# Mutating a minibinder against a thiosulfate sulfurtransferase

The target, a thiosulfate sulfurtransferase from Bacillota or one domain of it: MKRDLKEVQIIDTREKDEYDGAVKYGEKIGGHIPEAINIPFSTLFNDNGTLKSNSDIETILTEAGITKDKKVVSYCTAGIRSAYMTIVLEMLGYSDSLNYDDSFYSWAASSSSEVIK

The starting 79-residue minibinder: SVRLEEYILKKYERLLKYYKRRLKELEKEREEAIKKGEPPPKEYDEYKEYVPIFEKNVKEFRKMVEKNKKEEEEEEENQ

Predicted starting complex, target first:
């Protein structure tokens, strides 16, 4: 079986308005990394702050098109929300998942980086 | 399984410890910047907002792991 090592799934764990272009934390430009799928960190939790059930979170991931057969890279603005996401992904069996520690700060600061709004 | 949950909890706890230390550093850096009339560190606002949330989430996860571990131990004793 041949694995496509070029296929990477990118999760933007920021809120929808940040994904769409809002600048909240002093980043140079608003928007999101091309091809990133928005799964806001807040959607992982019930209103009382407890983590949603494993089945509810897996439903969120699968409805967003995230699959276990490809690498997942998560980011936010400075990497804190997305670091939590990567641990959630590992718990649910997405074993090839990574955090982009420098996140959108680093991406937006590069003159060669493309952003989508 | 309880074994997987304990492993995941340890990862959350290490990350939380790092982020709490980082927030304290950012708070100190911010206080110094204010005294000098300089802009605060740019990471501060996100850390200030999310570290307490992450701490609460880790505490709730820990409670769930401890409950599941006690239930497993009770089942083993009744065998």
């Amino acid at each position: 079986m041949k694995r496509d090592l070029k296929e990477v799934q990118i999760i933007d764990t920021r809120e929808k308005d940040e994904y769409d272009g809002a600048v909240k934390y002093g980043e140079k430009i608003g928007g999101h990394i091309p091809e990133a799928i928005n799964i806001p960190f807040s959607t992982l939790f019930n209103d009382n702050g407890t983590l949603k059930s494993n089945s509810d979170i897996e439903t969120i991931l699968t409805e967003a098109g995230i699959t276990k057969d490809k690498k997942v890279v998560s980011y936010c603005t400075a990497g804190i929300r997305s670091a939590y996401m990567t641990i959630v992904l590992e718990m649910l069996g997405y074993s090839d998942s990574l955090n982009y520690d420098d996140s959108f700060y680093s991406w937006a600061a590069s003159s060669s980086s493309e952003v989508i709004k | 399984s309880v074994r997987l949950e304990e492993y995941i909890l340890k990862k959350y706890e290490r990350l939380l410890k790092y982020y709490k230390r980082r927030l304290k550093e950012l708070e100190k850096e911010r206080e110094e910047a204010i005294k000098k009339g300089e802009p605060p560190p740019k990471e501060y606002d996100e850390y200030k907002e999310y570290v307490p949330i992450f701490e609460k989430n880790v505490k709730e996860f820990r409670k769930m792991v401890e409950k599941n571990k006690k239930e497993e131990e009770e089942e083993e004793e009744n065998q």

The target's site combines nonpolar and aromatic side chains (F41, F45, I80, Y84, I87, M91) with charged R81 and E90, Y105, and loops carrying Y25 and A78. The binder covers it with two helices and the loop between them.

All structures and binding outcomes here are computer predictions, not measurements. Each step mutates the best design so far, called the parent.

## 1. Position 50

Q: Is Y to E at position 50 harmful or helpful?

A: Very harmful, the prediction says. The binder's Y50, in its second helix, lies against target F41, I80 and R81 and hydrogen-bonds to R81. The mutant finds no reliable placement. Glutamate could pair with arginine, but probably cannot replace the ring's broad surface.

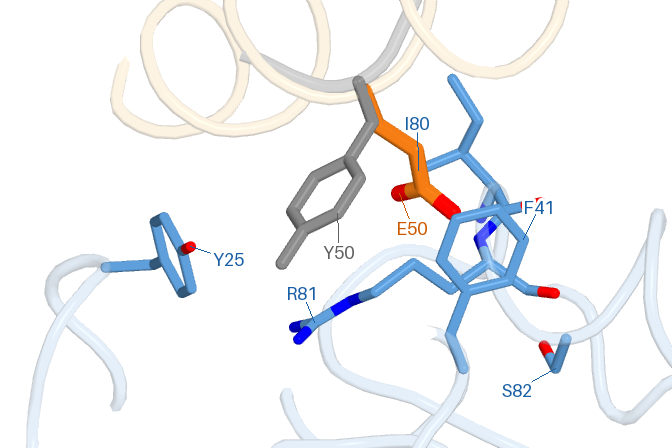
Y to E at position 50, overlaid on the parent's pose near target F41, I80 and R81, with the old side chain gray, the new orange and the target blue. Each close-up shows one of several predicted models, with close polar atoms joined by dashes; only those that persist from model to model count as bonds in the text.

## 2. Positions 42, 45 and 56

Q: Do K to R at position 42, D to K at position 45 and K to Q at position 56 make a better binder?

A: Yes, as modelled, and this becomes the parent. In the binder's loop, R42 keeps lysine's contacts with target Y105. The longer K45 still touches target Y25 and adds a hydrogen bond to the backbone of K24. Q56 gives up a bond to target N48, while the binder's N57 gains one to G49. No single mutation can take the credit.

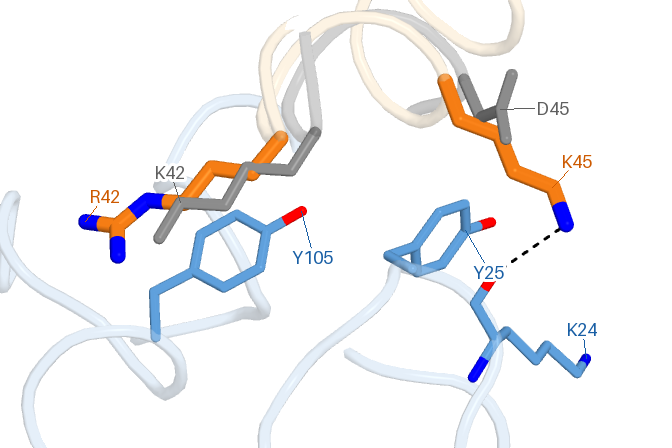
K to R at position 42 and D to K at position 45, with target K24, Y25 and Y105.

## 3. Position 57

Q: With N to M at position 57, is binding less or more avid?

A: Less avid, by prediction. Both side chains rest on target F45 and Y84, but methionine cannot make asparagine's hydrogen bond to the G49 backbone. The binder's first helix gains contact with Y84, while contacts with target F41, T50 and E90 slip. The trade seems unfavorable.

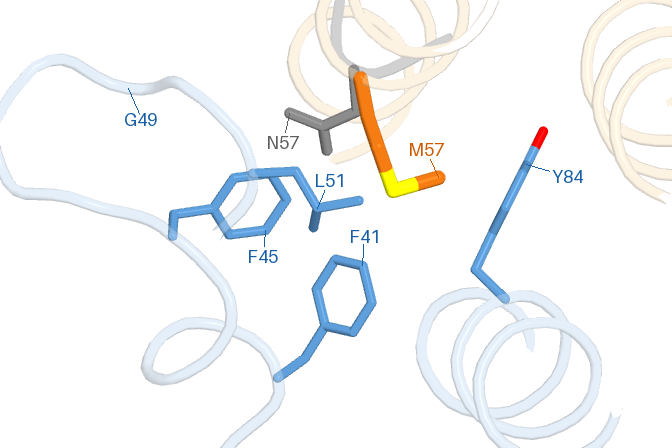
N to M at position 57, with target F45, G49 and Y84.

## 4. Position 8

Q: Does I to V at position 8 hurt or help?

A: It is predicted to hurt. From the binder's first helix, I8 spans target I87, E90 and M91. Valine, one carbon shorter, reaches only M91, and the binder's Y7 loses its hydrogen bond to E90. This patch appears to need the extra reach.

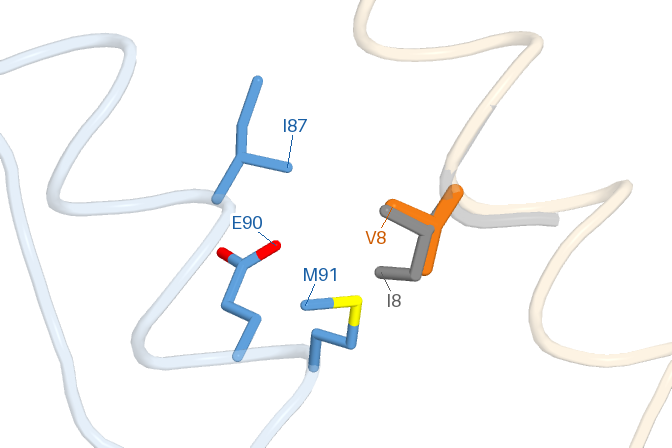
I to V at position 8, with target I87, E90 and M91.

## 5. Position 53

Q: Does I to E at position 53 improve the binder?

A: No, it is computed to be far worse. Either side chain only grazes target F41, and the lost bond from binder N57 to target G49 hardly explains so large a drop. A charge beside an aromatic patch may be costly.

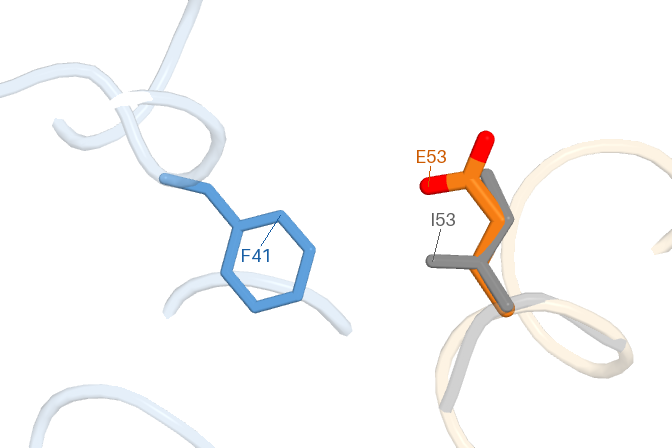
I to E at position 53, with target F41.

## 6. Positions 8, 51 and 53

Q: Do I to L at position 8, V to Q at position 51 and I to T at position 53 weaken or strengthen binding?

A: They greatly weaken predicted binding, leaving no dependable pose. Leucine reshapes the side chain facing target I87, E90 and M91, while positions 51 and 53, which skim target I80 and F41, turn polar. Any of these could be responsible.

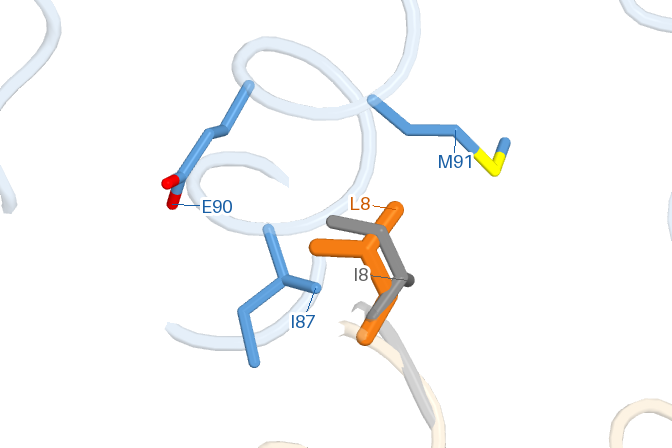
I to L at position 8, with target I87, E90 and M91.

## 7. Position 46

Q: Is E to R at position 46 harmful or helpful?

A: Severely harmful, as modelled. The binder's E46 nestles among target Y25, T77, A78 and I80, hydrogen-bonding to the A78 backbone and forming a salt bridge with R81. The mutant has no convincing pose, plausibly because arginine puts a bulky positive group beside R81.

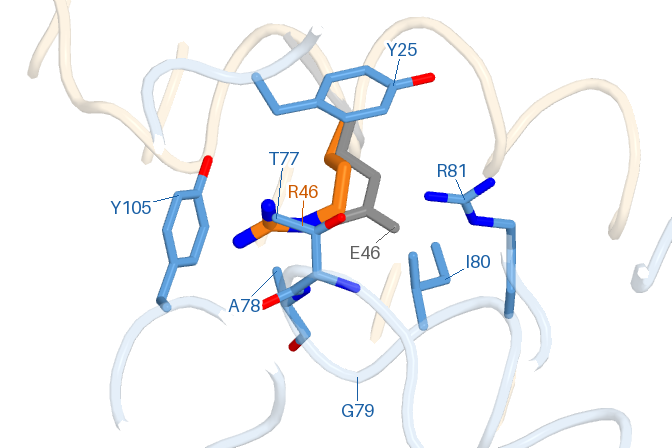
E to R at position 46, overlaid on the parent's pose near target A78 and R81.

## 8. Positions 11, 46 and 49

Q: Do K to N at position 11, E to V at position 46 and E to W at position 49 make a better binder?

A: No, a far worse one is predicted, with no settled placement. The mutations remove the charges that bridge to target E90 and R81, along with the glutamate that hydrogen-bonds to target Y25. Their separate costs are unknown.

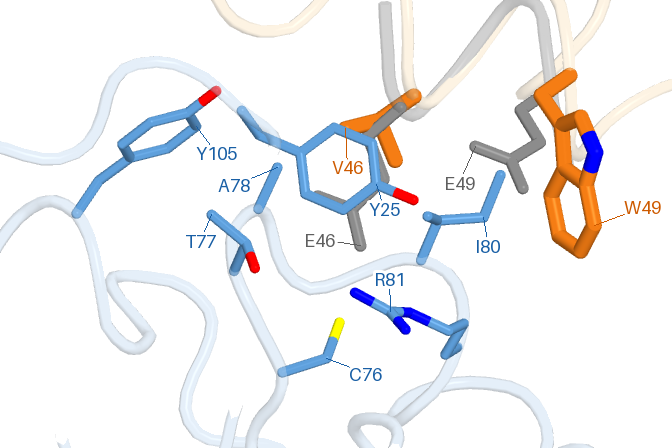
E to V at position 46 and E to W at position 49, overlaid on the parent's pose near target Y25 and R81.

## 9. Position 19

Q: Does Y to D at position 19 give looser or tighter binding?

A: Tighter, in the prediction, and the mutation is kept. The binder's Y19 lies on target I80 and A83 and bonds to the G79 backbone. Aspartate instead hydrogen-bonds to target Y84, which binder L15 and L16 now also engage. Some contacts elsewhere fade, but the smaller residue may let the first helix settle against Y84.

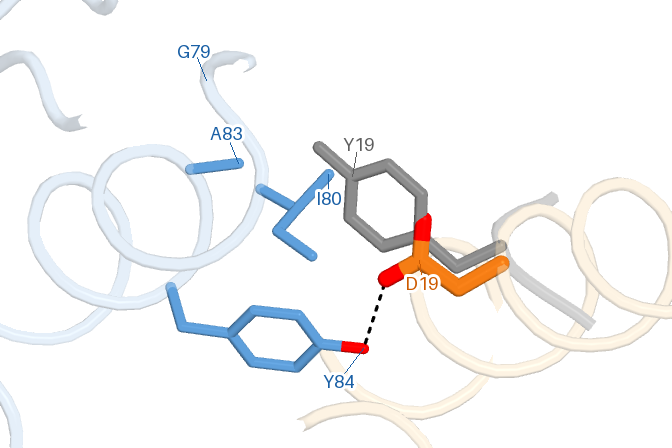
Y to D at position 19, with target G79, I80, A83 and Y84.

## 10. Position 57

Q: On this parent, is N to M at position 57 harmful or helpful?

A: Helpful, by computation, and it is carried forward. Here the binder's N57 touches only target F45, whereas flexible, nonpolar methionine reaches F41, F45, L51 and Y84. Unlike in step 3, there is no G49 bond to sacrifice. The mutation at position 19 seems to have changed what suits this spot.

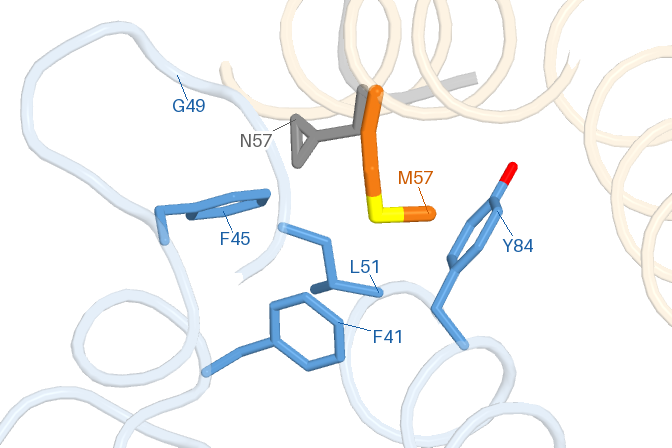
N to M at position 57, with target F41, F45, L51 and Y84.

## 11. Position 54

Q: Does F to V at position 54 make a better binder?

A: No, it is predicted to be about the same, so the parent stays. Valine retains target F41 and Y84 but loses the ring's reach to I80 and R81. The binder's Y50 picks up F41, perhaps compensating.

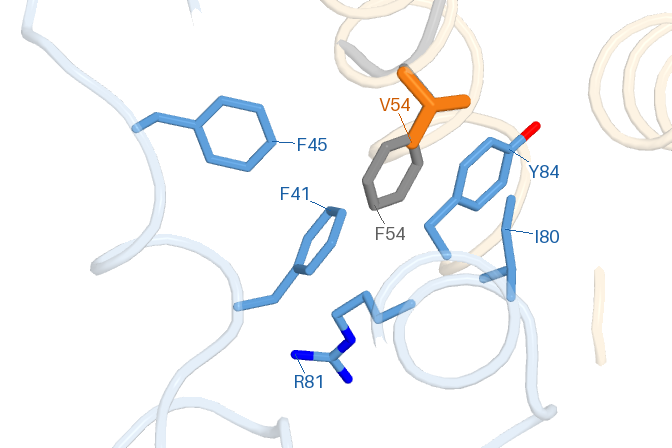
F to V at position 54, with target F41, I80, R81 and Y84.

## 12. Positions 8, 60 and 61

Q: With I to V at position 8, E to D at position 60 and F to M at position 61, is binding less or more avid?

A: Much less avid, as modelled. The binder's V8 loses target E90, D60 falls short of T50, and M61 leaves M91 and merely brushes L51. Valine was unfavorable alone in step 4, and shrinking the other side chains may add to the loss.

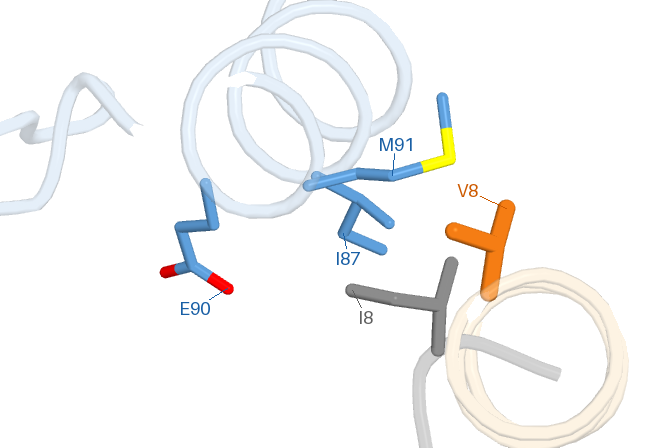
I to V at position 8, with target I87, E90 and M91.

## 13. Positions 46, 47 and 49

Q: Do E to D at position 46, Y to K at position 47 and E to K at position 49 hurt or help?

A: They are predicted to hurt badly, and no credible pose emerges. Aspartate keeps its charge but may be too short to bond to both target A78 and R81. The lysines replace the partners of target I80 and Y25 and add positive charge near R81, so the blame cannot be divided.

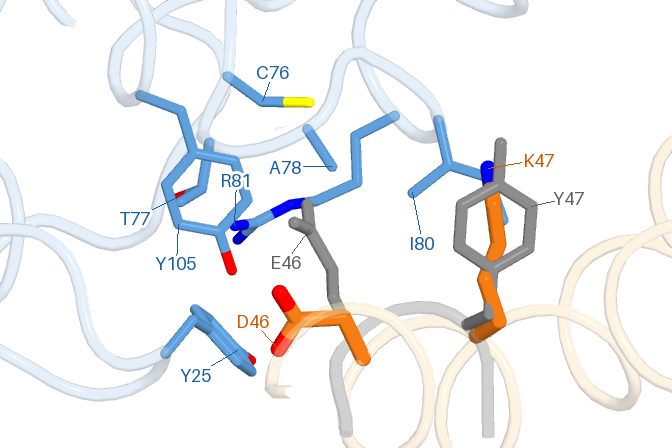
E to D at position 46 and Y to K at position 47, overlaid on the parent's pose near target A78, I80 and R81.

## 14. Positions 4, 16 and 64

Q: Do L to H at position 4, L to I at position 16 and M to Q at position 64 improve the binder?

A: No, predicted binding hardly changes. The binder's H4 hydrogen-bonds to the backbone of target M91, which leucine only grazes. Position 16 bonds to target Y84 through its backbone, which isoleucine preserves, and position 64 has no lasting target contact either way.

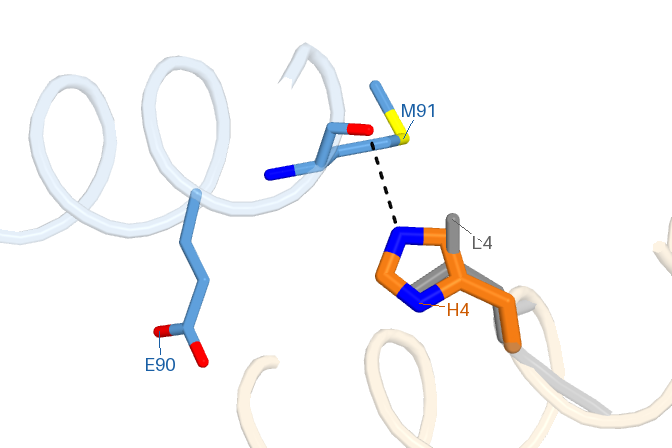
L to H at position 4, with target E90 and M91.

## 15. Position 4

Q: Does L to H at position 4 alone loosen or tighten binding?

A: Neither, in the prediction. The bond to target M91 appears again. At the interface's edge, it may simply replace a bond to water.

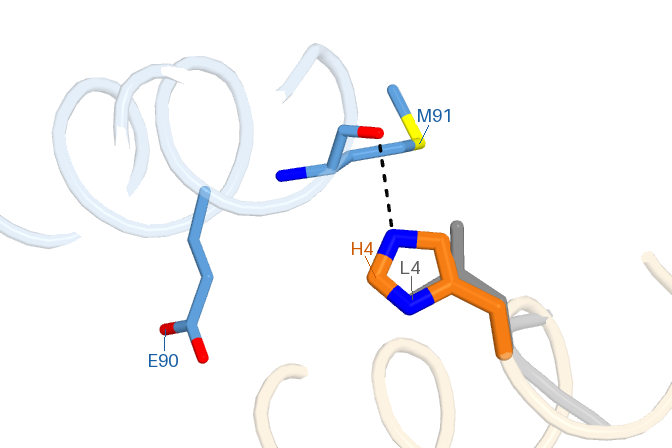
L to H at position 4, beside target E90 and M91.

## 16. Positions 7, 54 and 57

Q: Are Y to R at position 7, F to V at position 54 and M to Q at position 57 harmful or helpful?

A: Harmful, as computed. The binder's R7 trades tyrosine's packing and hydrogen bond with target E90 for a salt bridge, while polar Q57 loses target L51 and Y84. V54 again loses I80 and R81 but was neutral alone, which points to the other mutations or the combination.

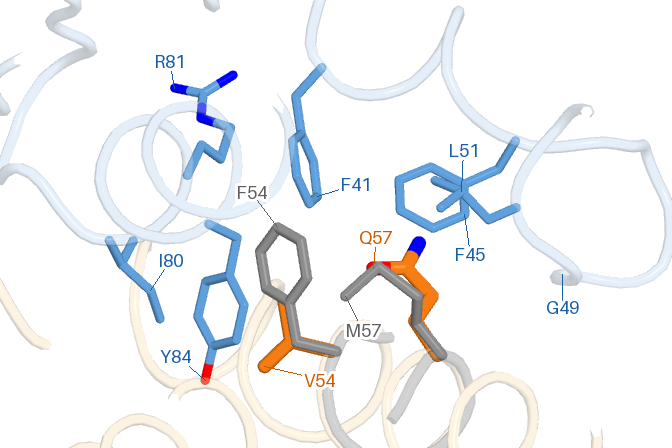
M to Q at position 57 and F to V at position 54, with target F41, F45, L51 and Y84.

## 17. Position 53

Q: Does I to V at position 53 make a better binder?

A: No, it is predicted to be much the same. Both side chains sit on target F45. Together with step 5, this suggests that nonpolar character matters more here than exact size.

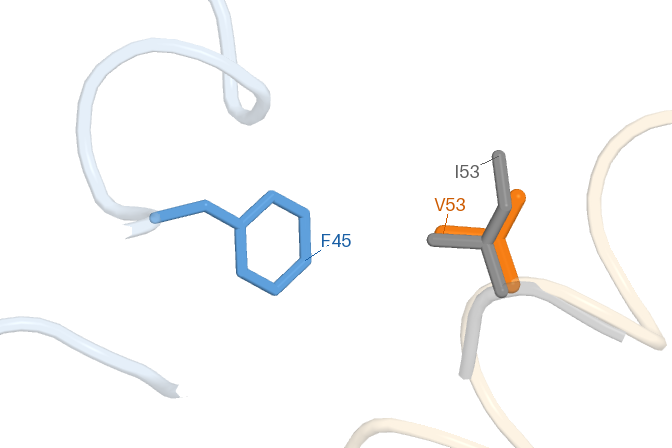
I to V at position 53, with target F45.

## What this target wants

The best design, from step 10, has a confidently modelled interface and far better predicted binding than the start. It carries D19, R42, K45, Q56 and M57.

Its sequence: SVRLEEYILKKYERLLKYDKRRLKELEKEREEAIKKGEPPPREYKEYKEYVPIFEQMVKEFRKMVEKNKKEEEEEEENQ

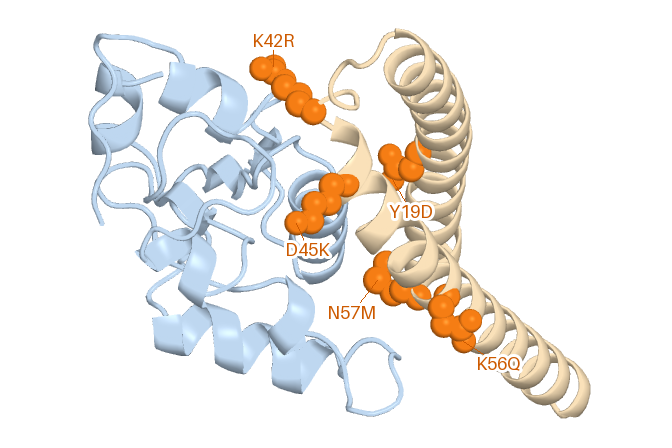
The final complex, with the target pale blue, the binder pale orange and side chains that differ from the start as orange spheres.

The predictions favor binder E46 and Y50 around target R81: an acid for the salt bridge and a ring that both packs and hydrogen-bonds. They favor I8 against target I87 and M91, with binder Y7 and K11 engaging E90. Near target Y84 they prefer a small polar D19 and, with that in place, M57 reaching the patch around F41 and F45. Binder R42, K45 and Q56 are favored as a set.

Binder position 4 tolerates histidine, and positions 53 and 54 each accept valine. The predictions argue against reversing the charge at 46, putting glutamate at 50 or 53, and shortening the side chain at 8.